# A minibinder for a carrier domain-containing protein

Our target was a carrier domain-containing protein from Actinomycetes.

Target sequence: MPDTTDTRAAIEAAARDQLSLVLVPEVEPEAIDPGADMVAAYGLTSLNKVLFLTEVCEETGVDLAHFTEHDLADMKTLGDVTEALARHHHATTGA

Starting binder: SEEAKKEQIKLAITLMIKVAEREAREGKSDAGETVADLRILIATLKRYRGLLNVKTIKEVEKAIQKAIEKAPPKVARVLRSLKKAVFRIRKRN

Predicted structure:
Amino acid sequence: MPDTTDTRAAIEAAARDQLSLVLVPEVEPEAIDPGADMVAAYGLTSLNKVLFLTEVCEETGVDLAHFTEHDLADMKTLGDVTEALARHHHATTGA
Amino acid sequence: SEEAKKEQIKLAITLMIKVAEREAREGKSDAGETVADLRILIATLKRYRGLLNVKTIKEVEKAIQKAIEKAPPKVARVLRSLKKAVFRIRKRN
């Protein structure tokens, strides 16, 4: 398996920071539950999720073009976002 | 680069439109959620308007128009107000 531990951790940290920045009320990055449904637990709107994903893609170098509206619907948790981005991170998927 | 950033913003707006269309088709969003999402789209257009061409902004207007056609009368009134906001953004470009 490619080394996904350091890359996944970096992606998760970027996603956690960006989610913290878009949430109202603001939630500290370290307080975000990566298993919680972002809509239900934190009030994230569907289009704000797209904006959030766009910023994480910019930070991590993952190409936003990989993701469809179906993929967005399936990204319910911070963990889902992390896994989806890690799957498309070319440096970590060289296998 | 300026060109790569323009392409990324165009992709993000296109994806936002597709997400909104999917939710409208599936009937998953209530009127309040639809309005909240469109306000986010409008804020995105305002933030990046210098990077967007007129064609992209017109695509947002069309997506709102489709939402108006499917909405109850009270929601349609709010959506028409939001469409006017997008038109004003386009005129400033």

Every structure and every change in binding that follows was computed, and none was measured.

## Helix 2 and the edges of the interface

The first step made three mutations in the binder: arginine 47 to tyrosine, lysine 62 to glutamate and arginine 77 to glutamate. Arg47, on helix 2, had only grazed the target's Glu55; the others, on helices 3 and 4, had no steady contact. This variant was predicted to bind far better, and all three mutations were carried forward.

None of the new side chains held a contact, so the effect was presumably indirect, and we cannot credit any one of them. Elsewhere, the binder's Asp30, Ala31 and Val78 engaged the target's Ser46, Thr45 and Leu47 respectively, while binder Gln8 lost a hydrogen bond and Val19 some packing.

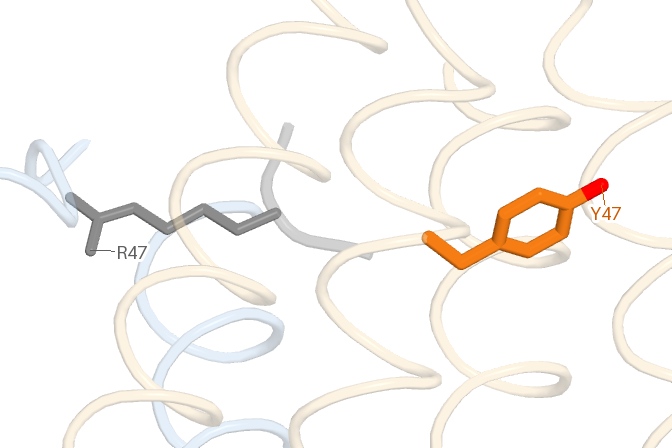
Arginine 47 to tyrosine, with the old binder laid onto the new pose, the old side chain gray and the new orange; target residues are blue in these close-ups, but none is near enough here. The close-ups each come from a single predicted structure, whose polar contacts are dashed; the text counts only contacts that most of the models share.

Next came valine 19 to asparagine, glutamate 33 to valine and arginine 92 to histidine. Val19, on helix 1, had packed against the target's Ser46, Leu47 and Glu69. In the loops, Glu33 had brushed target Leu47, and Arg92 had formed a salt bridge with target Glu58. Carrying these mutations, the binder was expected to attach much less firmly.

Asn19 hydrogen-bonded to Ser46 but gave up the packing, Val33 made no steady contact, and His92 hydrogen-bonded to Glu58. The new bonds may have been poor compensation for nonpolar packing and a charge pair.

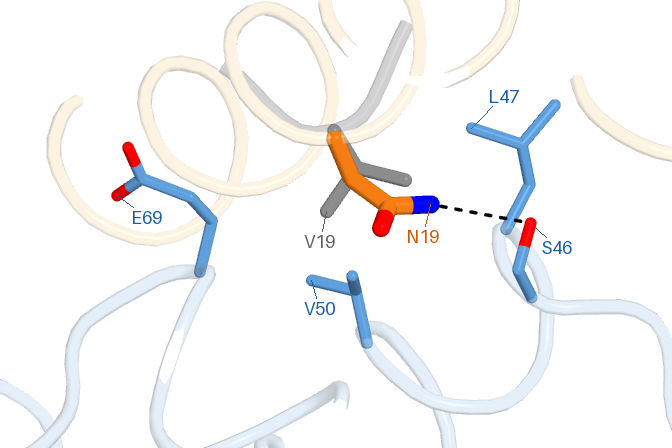
Valine 19 to asparagine, with target Ser46, Leu47, Val50 and Glu69.

Step three changed tyrosine 48 to leucine on helix 2, where the best design so far had no steady target contact. The prediction came out looser. Leu48 made no contact either, and the binder's Arg88 even gained a salt bridge to target Glu55, so the contacts did not explain the loss.

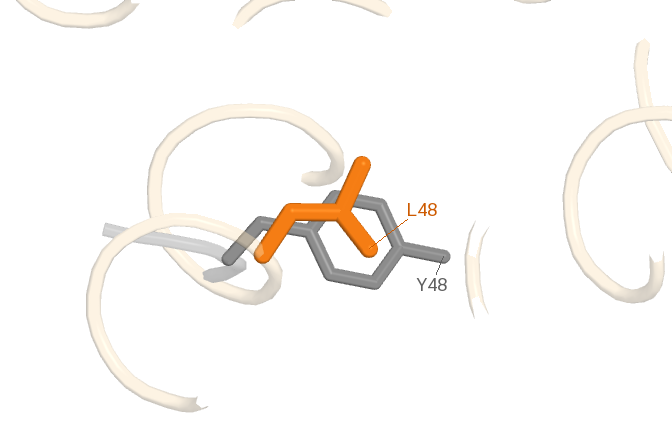
Tyrosine 48 to leucine, with no target residue close enough to draw.

## Around the target's Leu47, Leu51 and Leu64

Step four combined leucine 11 to glutamate, alanine 20 to tyrosine and leucine 82 to tyrosine. Leu11, on helix 1, had rested on the target's Leu64 and Ala65. Ala20 on the same helix and Leu82 on helix 4 had lightly touched target Leu47 and Leu51, respectively. For this variant, the modelled interface was far worse.

Glu11 still touched Ala65 but lay near the target's Asp63, where like charges would probably repel. Neither tyrosine gained a firm contact, and the binder shifted, losing the contacts acquired in step one.

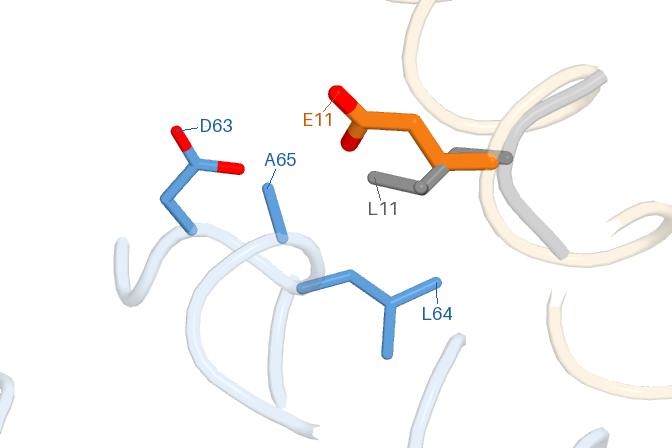
Leucine 11 to glutamate, with target Asp63, Leu64 and Ala65.

Then came leucine 41 to phenylalanine, on helix 2. The leucine had only just reached the target's Leu47. With this mutation, the binder was predicted to hold on much less firmly.

The ring did pack against target Leu47 and Leu51, but the binder's Ala31 came away from target Thr45, and its Arg88 from target Glu55. Perhaps the extra bulk kept the rest of the binder from seating properly.

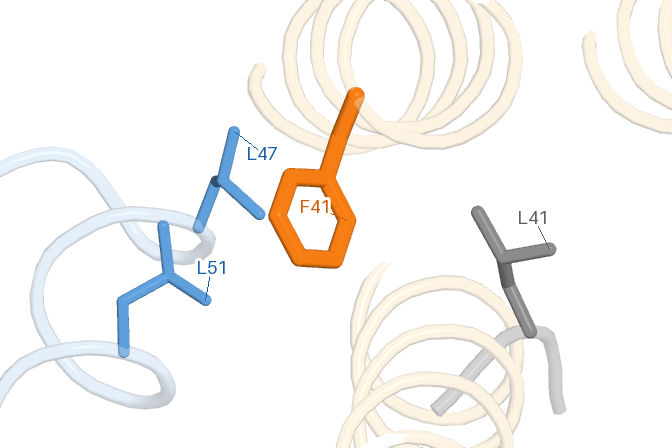
Leucine 41 to phenylalanine, with the old binder laid onto the new pose, beside target Leu47 and Leu51.

Step six took alanine 31 to glutamate, arginine 80 to leucine and arginine 88 to lysine. Ala31, in a loop, had packed on the target's Thr45. On helix 4, Arg88 had lain against target Glu55, while Arg80 had no steady partner. The computed binding was far looser than in the best design so far.

None of the replacements kept a contact, and the binder also lost hydrogen bonds to target Ser46 and Asn48. Glutamate may have fitted poorly beside Thr45, or lysine may have lacked arginine's reach; this step could not separate the two.

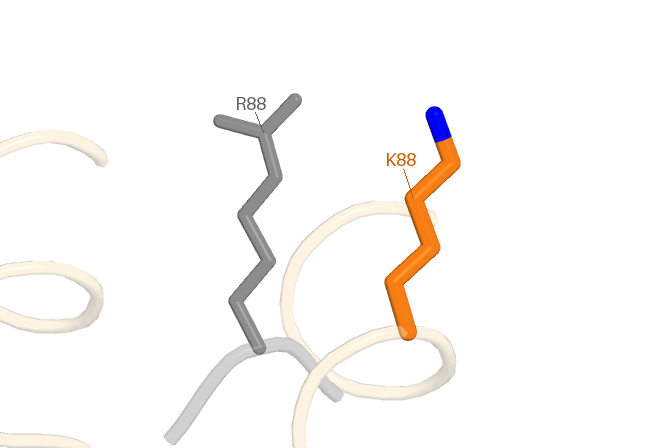
Arginine 88 to lysine, with the old binder laid onto the new pose and no target residue near enough to draw.

Step seven was methionine 16 to valine. From helix 1, the methionine had spread across the target's Leu47, Val50 and Leu51. The variant was predicted to bind far worse.

Valine kept Leu47 and Val50 but no longer reached Leu51, and the pose shifted. This hydrophobic patch probably needed a long, flexible side chain, and a short, branched one is also less comfortable in a helix.

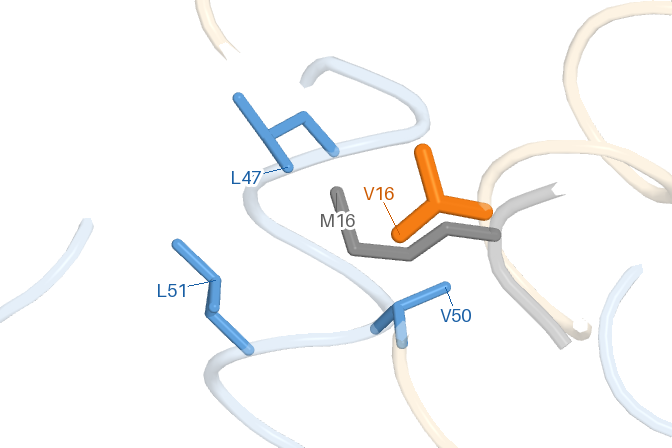
Methionine 16 to valine, with target Leu47, Val50 and Leu51.

Step eight joined leucine 11 to glutamate, leucine 41 to phenylalanine and leucine 82 to lysine. Leu11 had packed on the target's Leu64 and Ala65, while the other two had skimmed target Leu47 and Leu51, respectively. Carrying all three, the binder was expected to attach far less firmly.

No reliable pose emerged, so there were no new contacts to read. Placing charges beside nonpolar target residues was a plausible cost, on top of a phenylalanine that had already fared badly alone.

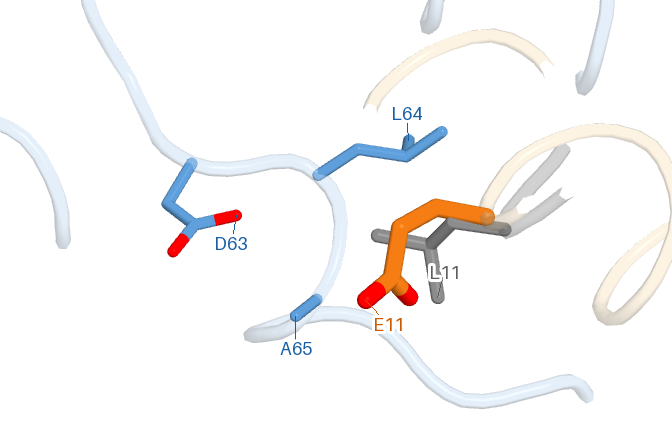
Leucine 11 to glutamate, with target Asp63, Leu64 and Ala65.

## Around the target's Thr54, Glu55 and Glu58

Step nine brought glutamine 8 to asparagine, glutamate 23 to glutamine and valine 78 to methionine. On helix 1, Gln8 had leaned on the target's Glu58, and Glu23 had hydrogen-bonded to target Ser46. Val78, on helix 4, had packed against target Leu47. The prediction was much looser, and the binder could not be placed with confidence.

The mutations looked conservative, but a shorter reach, a weaker hydrogen-bond acceptor or added bulk could each have mattered.

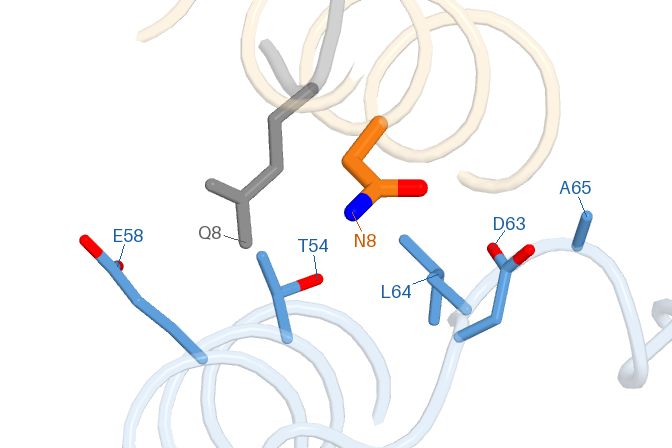
Glutamine 8 to asparagine, with target Thr54, Glu58, Asp63, Leu64 and Ala65.

Step ten changed glutamine 8 to leucine alone, again replacing the side chain that lay against the target's Glu58. For this variant, the interface was predicted to be better, and it became the best design so far.

Leu8 kept Glu58 and also packed on target Thr54 and Leu64, while the binder's Arg88 gained a salt bridge to target Glu55. The threonine's methyl group, the leucine and the glutamate's carbon stem offered a largely nonpolar surface, which probably suited leucine better than an amide.

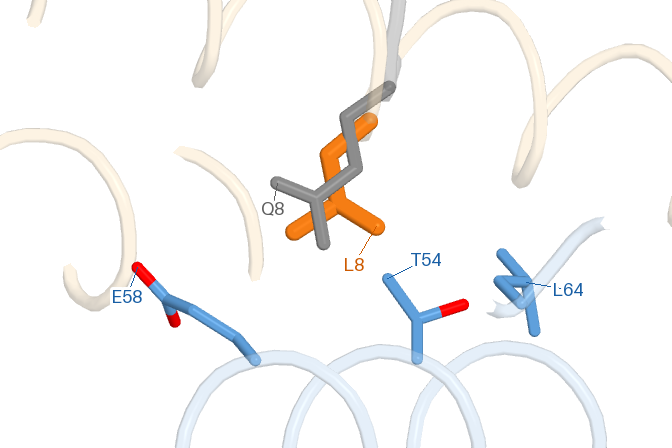
Glutamine 8 to leucine, with target Thr54, Glu58 and Leu64.

Next was arginine 88 to isoleucine, on helix 4. The arginine had both packed against the target's Glu55 and paired with its charge. With isoleucine, the binder was expected to attach far less firmly, and its position was uncertain.

Isoleucine cannot form a salt bridge, the likeliest explanation. Since lysine had also lost the contact in step six, arginine's length and broad charged tip may both have counted.

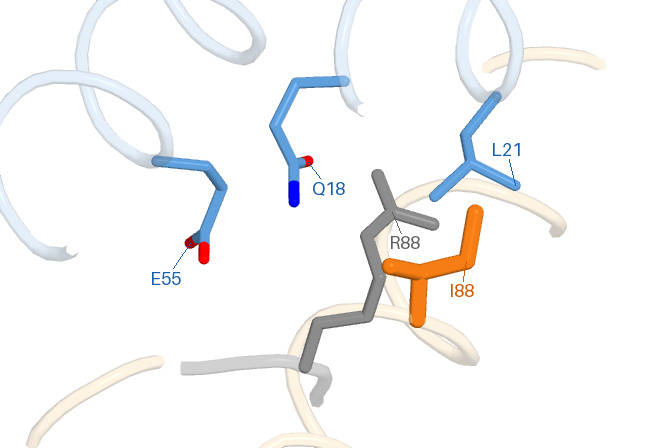
Arginine 88 to isoleucine, with target Gln18, Leu21 and Glu55.

Step twelve tried leucine 15 to methionine. This helix 1 leucine had nestled against the target's Val50, Leu64 and Thr68. Binding was computed to be far looser, with no dependable pose.

Both side chains are hydrophobic and similar in size, so shape may have been the issue, with branched leucine filling the site better than linear methionine.

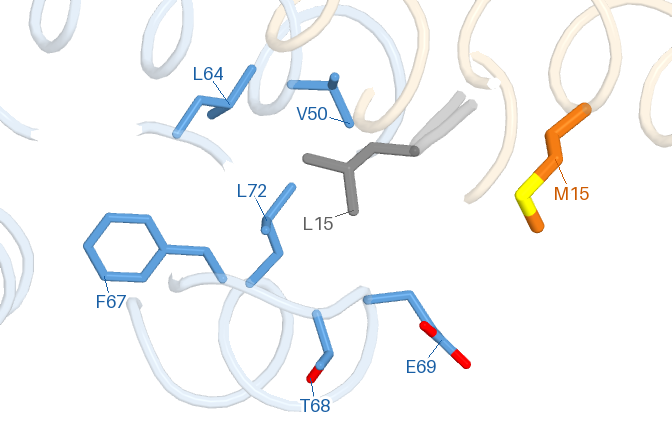
Leucine 15 to methionine, with the variant laid onto the earlier design's pose, among target Val50, Leu64, Phe67, Thr68, Glu69 and Leu72.

Step thirteen combined leucine 8 to phenylalanine, leucine 11 to glycine and arginine 92 to asparagine. Leu8 had packed on the target's Thr54, Glu58 and Leu64, and Leu11 had by now only grazed target Asp63, Leu64 and Ala65. Arg92 had formed salt bridges with target Glu55 and Glu58. The predicted interface was far worse, and no arrangement could be trusted.

The ring may have been too large, glycine may have loosened helix 1, and asparagine offered no charge to the glutamates.

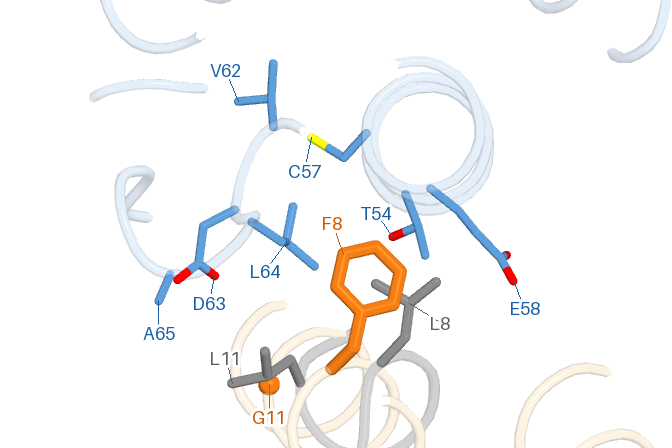
Leucine 8 to phenylalanine and leucine 11 to glycine, with target Thr54, Cys57, Glu58, Val62, Asp63, Leu64 and Ala65.

## Around the target's Glu69, Ser46 and the acidic rim

Step fourteen was arginine 22 to phenylalanine, on helix 1. The arginine had made only glancing contact with the target's Glu69, His70 and Ala73. Carrying phenylalanine, the binder was predicted to attach much less firmly, without a convincing pose.

Such light contacts hardly explained the size of the loss. Possibly a flexible positive side chain suited the exposed surface near Glu69 better than an oily ring.

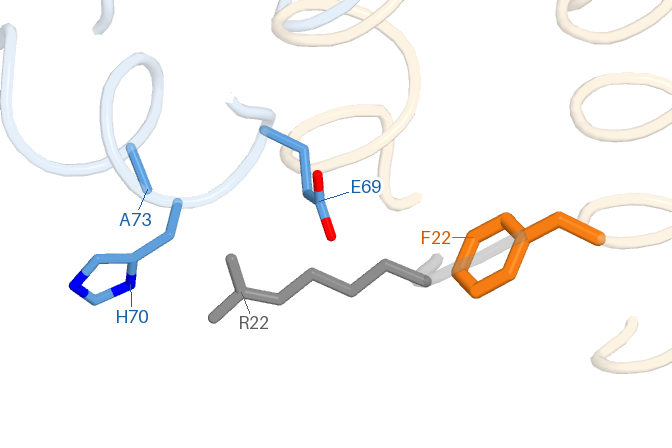
Arginine 22 to phenylalanine, with the variant laid onto the earlier design's pose, near target Glu69, His70 and Ala73.

Then came valine 19 to isoleucine, glutamate 23 to leucine and alanine 31 to leucine. Val19 had packed on the target's Ser46, Leu47 and Glu69, Glu23 had hydrogen-bonded to that serine, and Ala31 had sat against target Thr45. The prediction was far looser, and the placement unreliable.

Leucine could not replace the hydrogen bond, and the two other mutations may have crowded this corner.

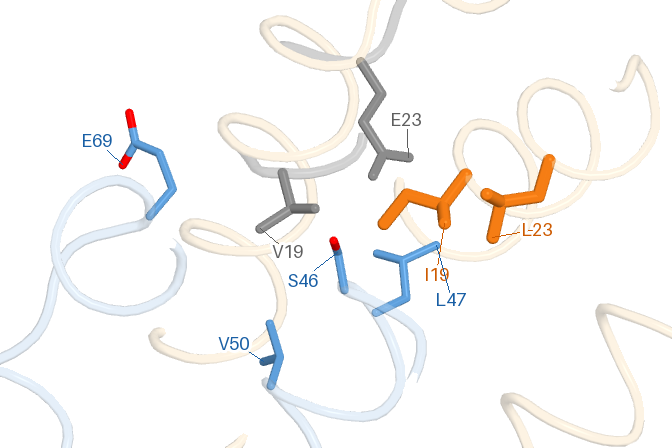
Valine 19 to isoleucine and glutamate 23 to leucine, with the variant laid onto the earlier design's pose, near target Ser46, Leu47, Val50 and Glu69.

Step sixteen made lysine 18 to valine, isoleucine 89 to arginine and arginine 92 to tyrosine. Lys18, on helix 1, had lain against the target's Glu69. Ile89, on helix 4, had packed on target Glu55 and Glu58, the same pair that Arg92 bridged. This variant was modelled as binding far worse, with no well-defined pose.

Two positive charges had been removed from beside target glutamates, and the new arginine apparently did not compensate, perhaps because its position was better used for packing.

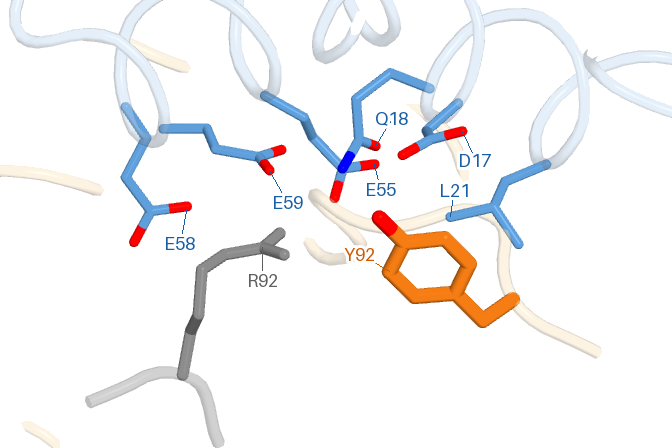
Arginine 92 to tyrosine, with the variant laid onto the earlier design's pose, near target Asp17, Gln18, Leu21, Glu55, Glu58 and Glu59.

Step seventeen took valine 19 to isoleucine, aspartate 30 to tyrosine and alanine 31 to serine. Val19 had touched the target's Ser46, Leu47 and Glu69. Both loop residues had packed on target Thr45, and Asp30 had hydrogen-bonded to the backbone and side chain of Ser46. With these mutations, the binder was expected to hold much less firmly.

It adopted a different pose. Tyr30 spread over target Ser46, Lys49, Val50, Glu69, Leu72 and Ala73 and hydrogen-bonded to Lys49, while Ile19 kept only Leu47 and Ser31 just brushed Glu69. The tyrosine's broad contact may have come at the price of the original fit.

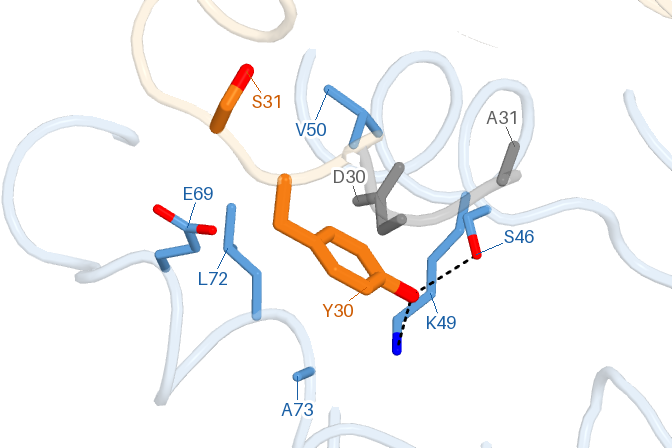
Aspartate 30 to tyrosine and alanine 31 to serine, with the old binder laid onto the new pose, beside target Ser46, Lys49, Val50, Glu69, Leu72 and Ala73.

Step eighteen combined leucine 11 to phenylalanine, methionine 16 to arginine and aspartate 30 to leucine. Leu11 had skimmed the target's Asp63, Leu64 and Ala65, Met16 had covered target Leu47, Val50 and Leu51, and Asp30 had engaged target Thr45 and Ser46. Predicted binding was far looser, and the pose remained unresolved.

A charge on the hydrophobic patch and the loss of aspartate's hydrogen bonds were both plausible causes.

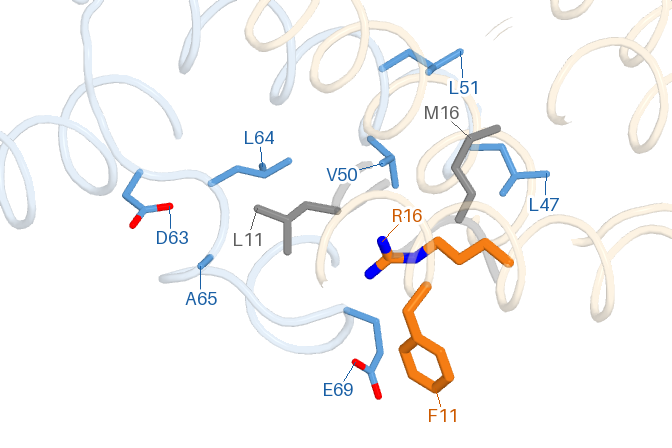
Methionine 16 to arginine and leucine 11 to phenylalanine, with the variant laid onto the earlier design's pose, near target Leu47, Val50, Leu51, Asp63, Leu64, Ala65 and Glu69.

## The interface as a whole

The best design overall came from step ten, carrying glutamine 8 to leucine, arginine 47 to tyrosine, lysine 62 to glutamate and arginine 77 to glutamate. It was predicted to bind far better than the start, with a confidently modelled interface.

Final binder: SEEAKKELIKLAITLMIKVAEREAREGKSDAGETVADLRILIATLKYYRGLLNVKTIKEVEEAIQKAIEKAPPKVAEVLRSLKKAVFRIRKRN

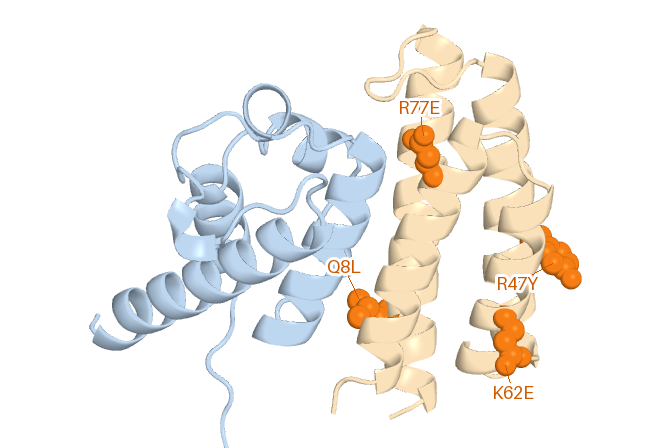
The whole final complex, with the target pale blue, the binder pale orange and the side chains that differ from the start as orange spheres.

So what did this target want? The predictions favored a closely fitted nonpolar center: binder Leu8 against target Thr54 and Leu64, branched Leu15 against target Val50, Leu64 and Thr68, and long Met16 across target Leu47, Val50 and Leu51. The binder's Ala12, Val19, Val78, Leu82 and Ala85 completed that surface.

Around it, they favored complementary polar groups. Binder Arg88 and Arg92 paired with the target's Glu55 and Glu58 region, with Ile89 packed alongside, and binder Lys18 and Arg22 lay near target Glu69. Binder Glu23 and Asp30 hydrogen-bonded to target Ser46 and Ser81 to target Asn48, while small Ala31 met target Thr45. Many of these were changed only in groups, or never, so their individual roles remain less certain.

The predictions argued against charges on the hydrophobic patch, an acid near target Asp63, removing positive charges beside the target's glutamates, and adding bulky rings for the sake of extra contact.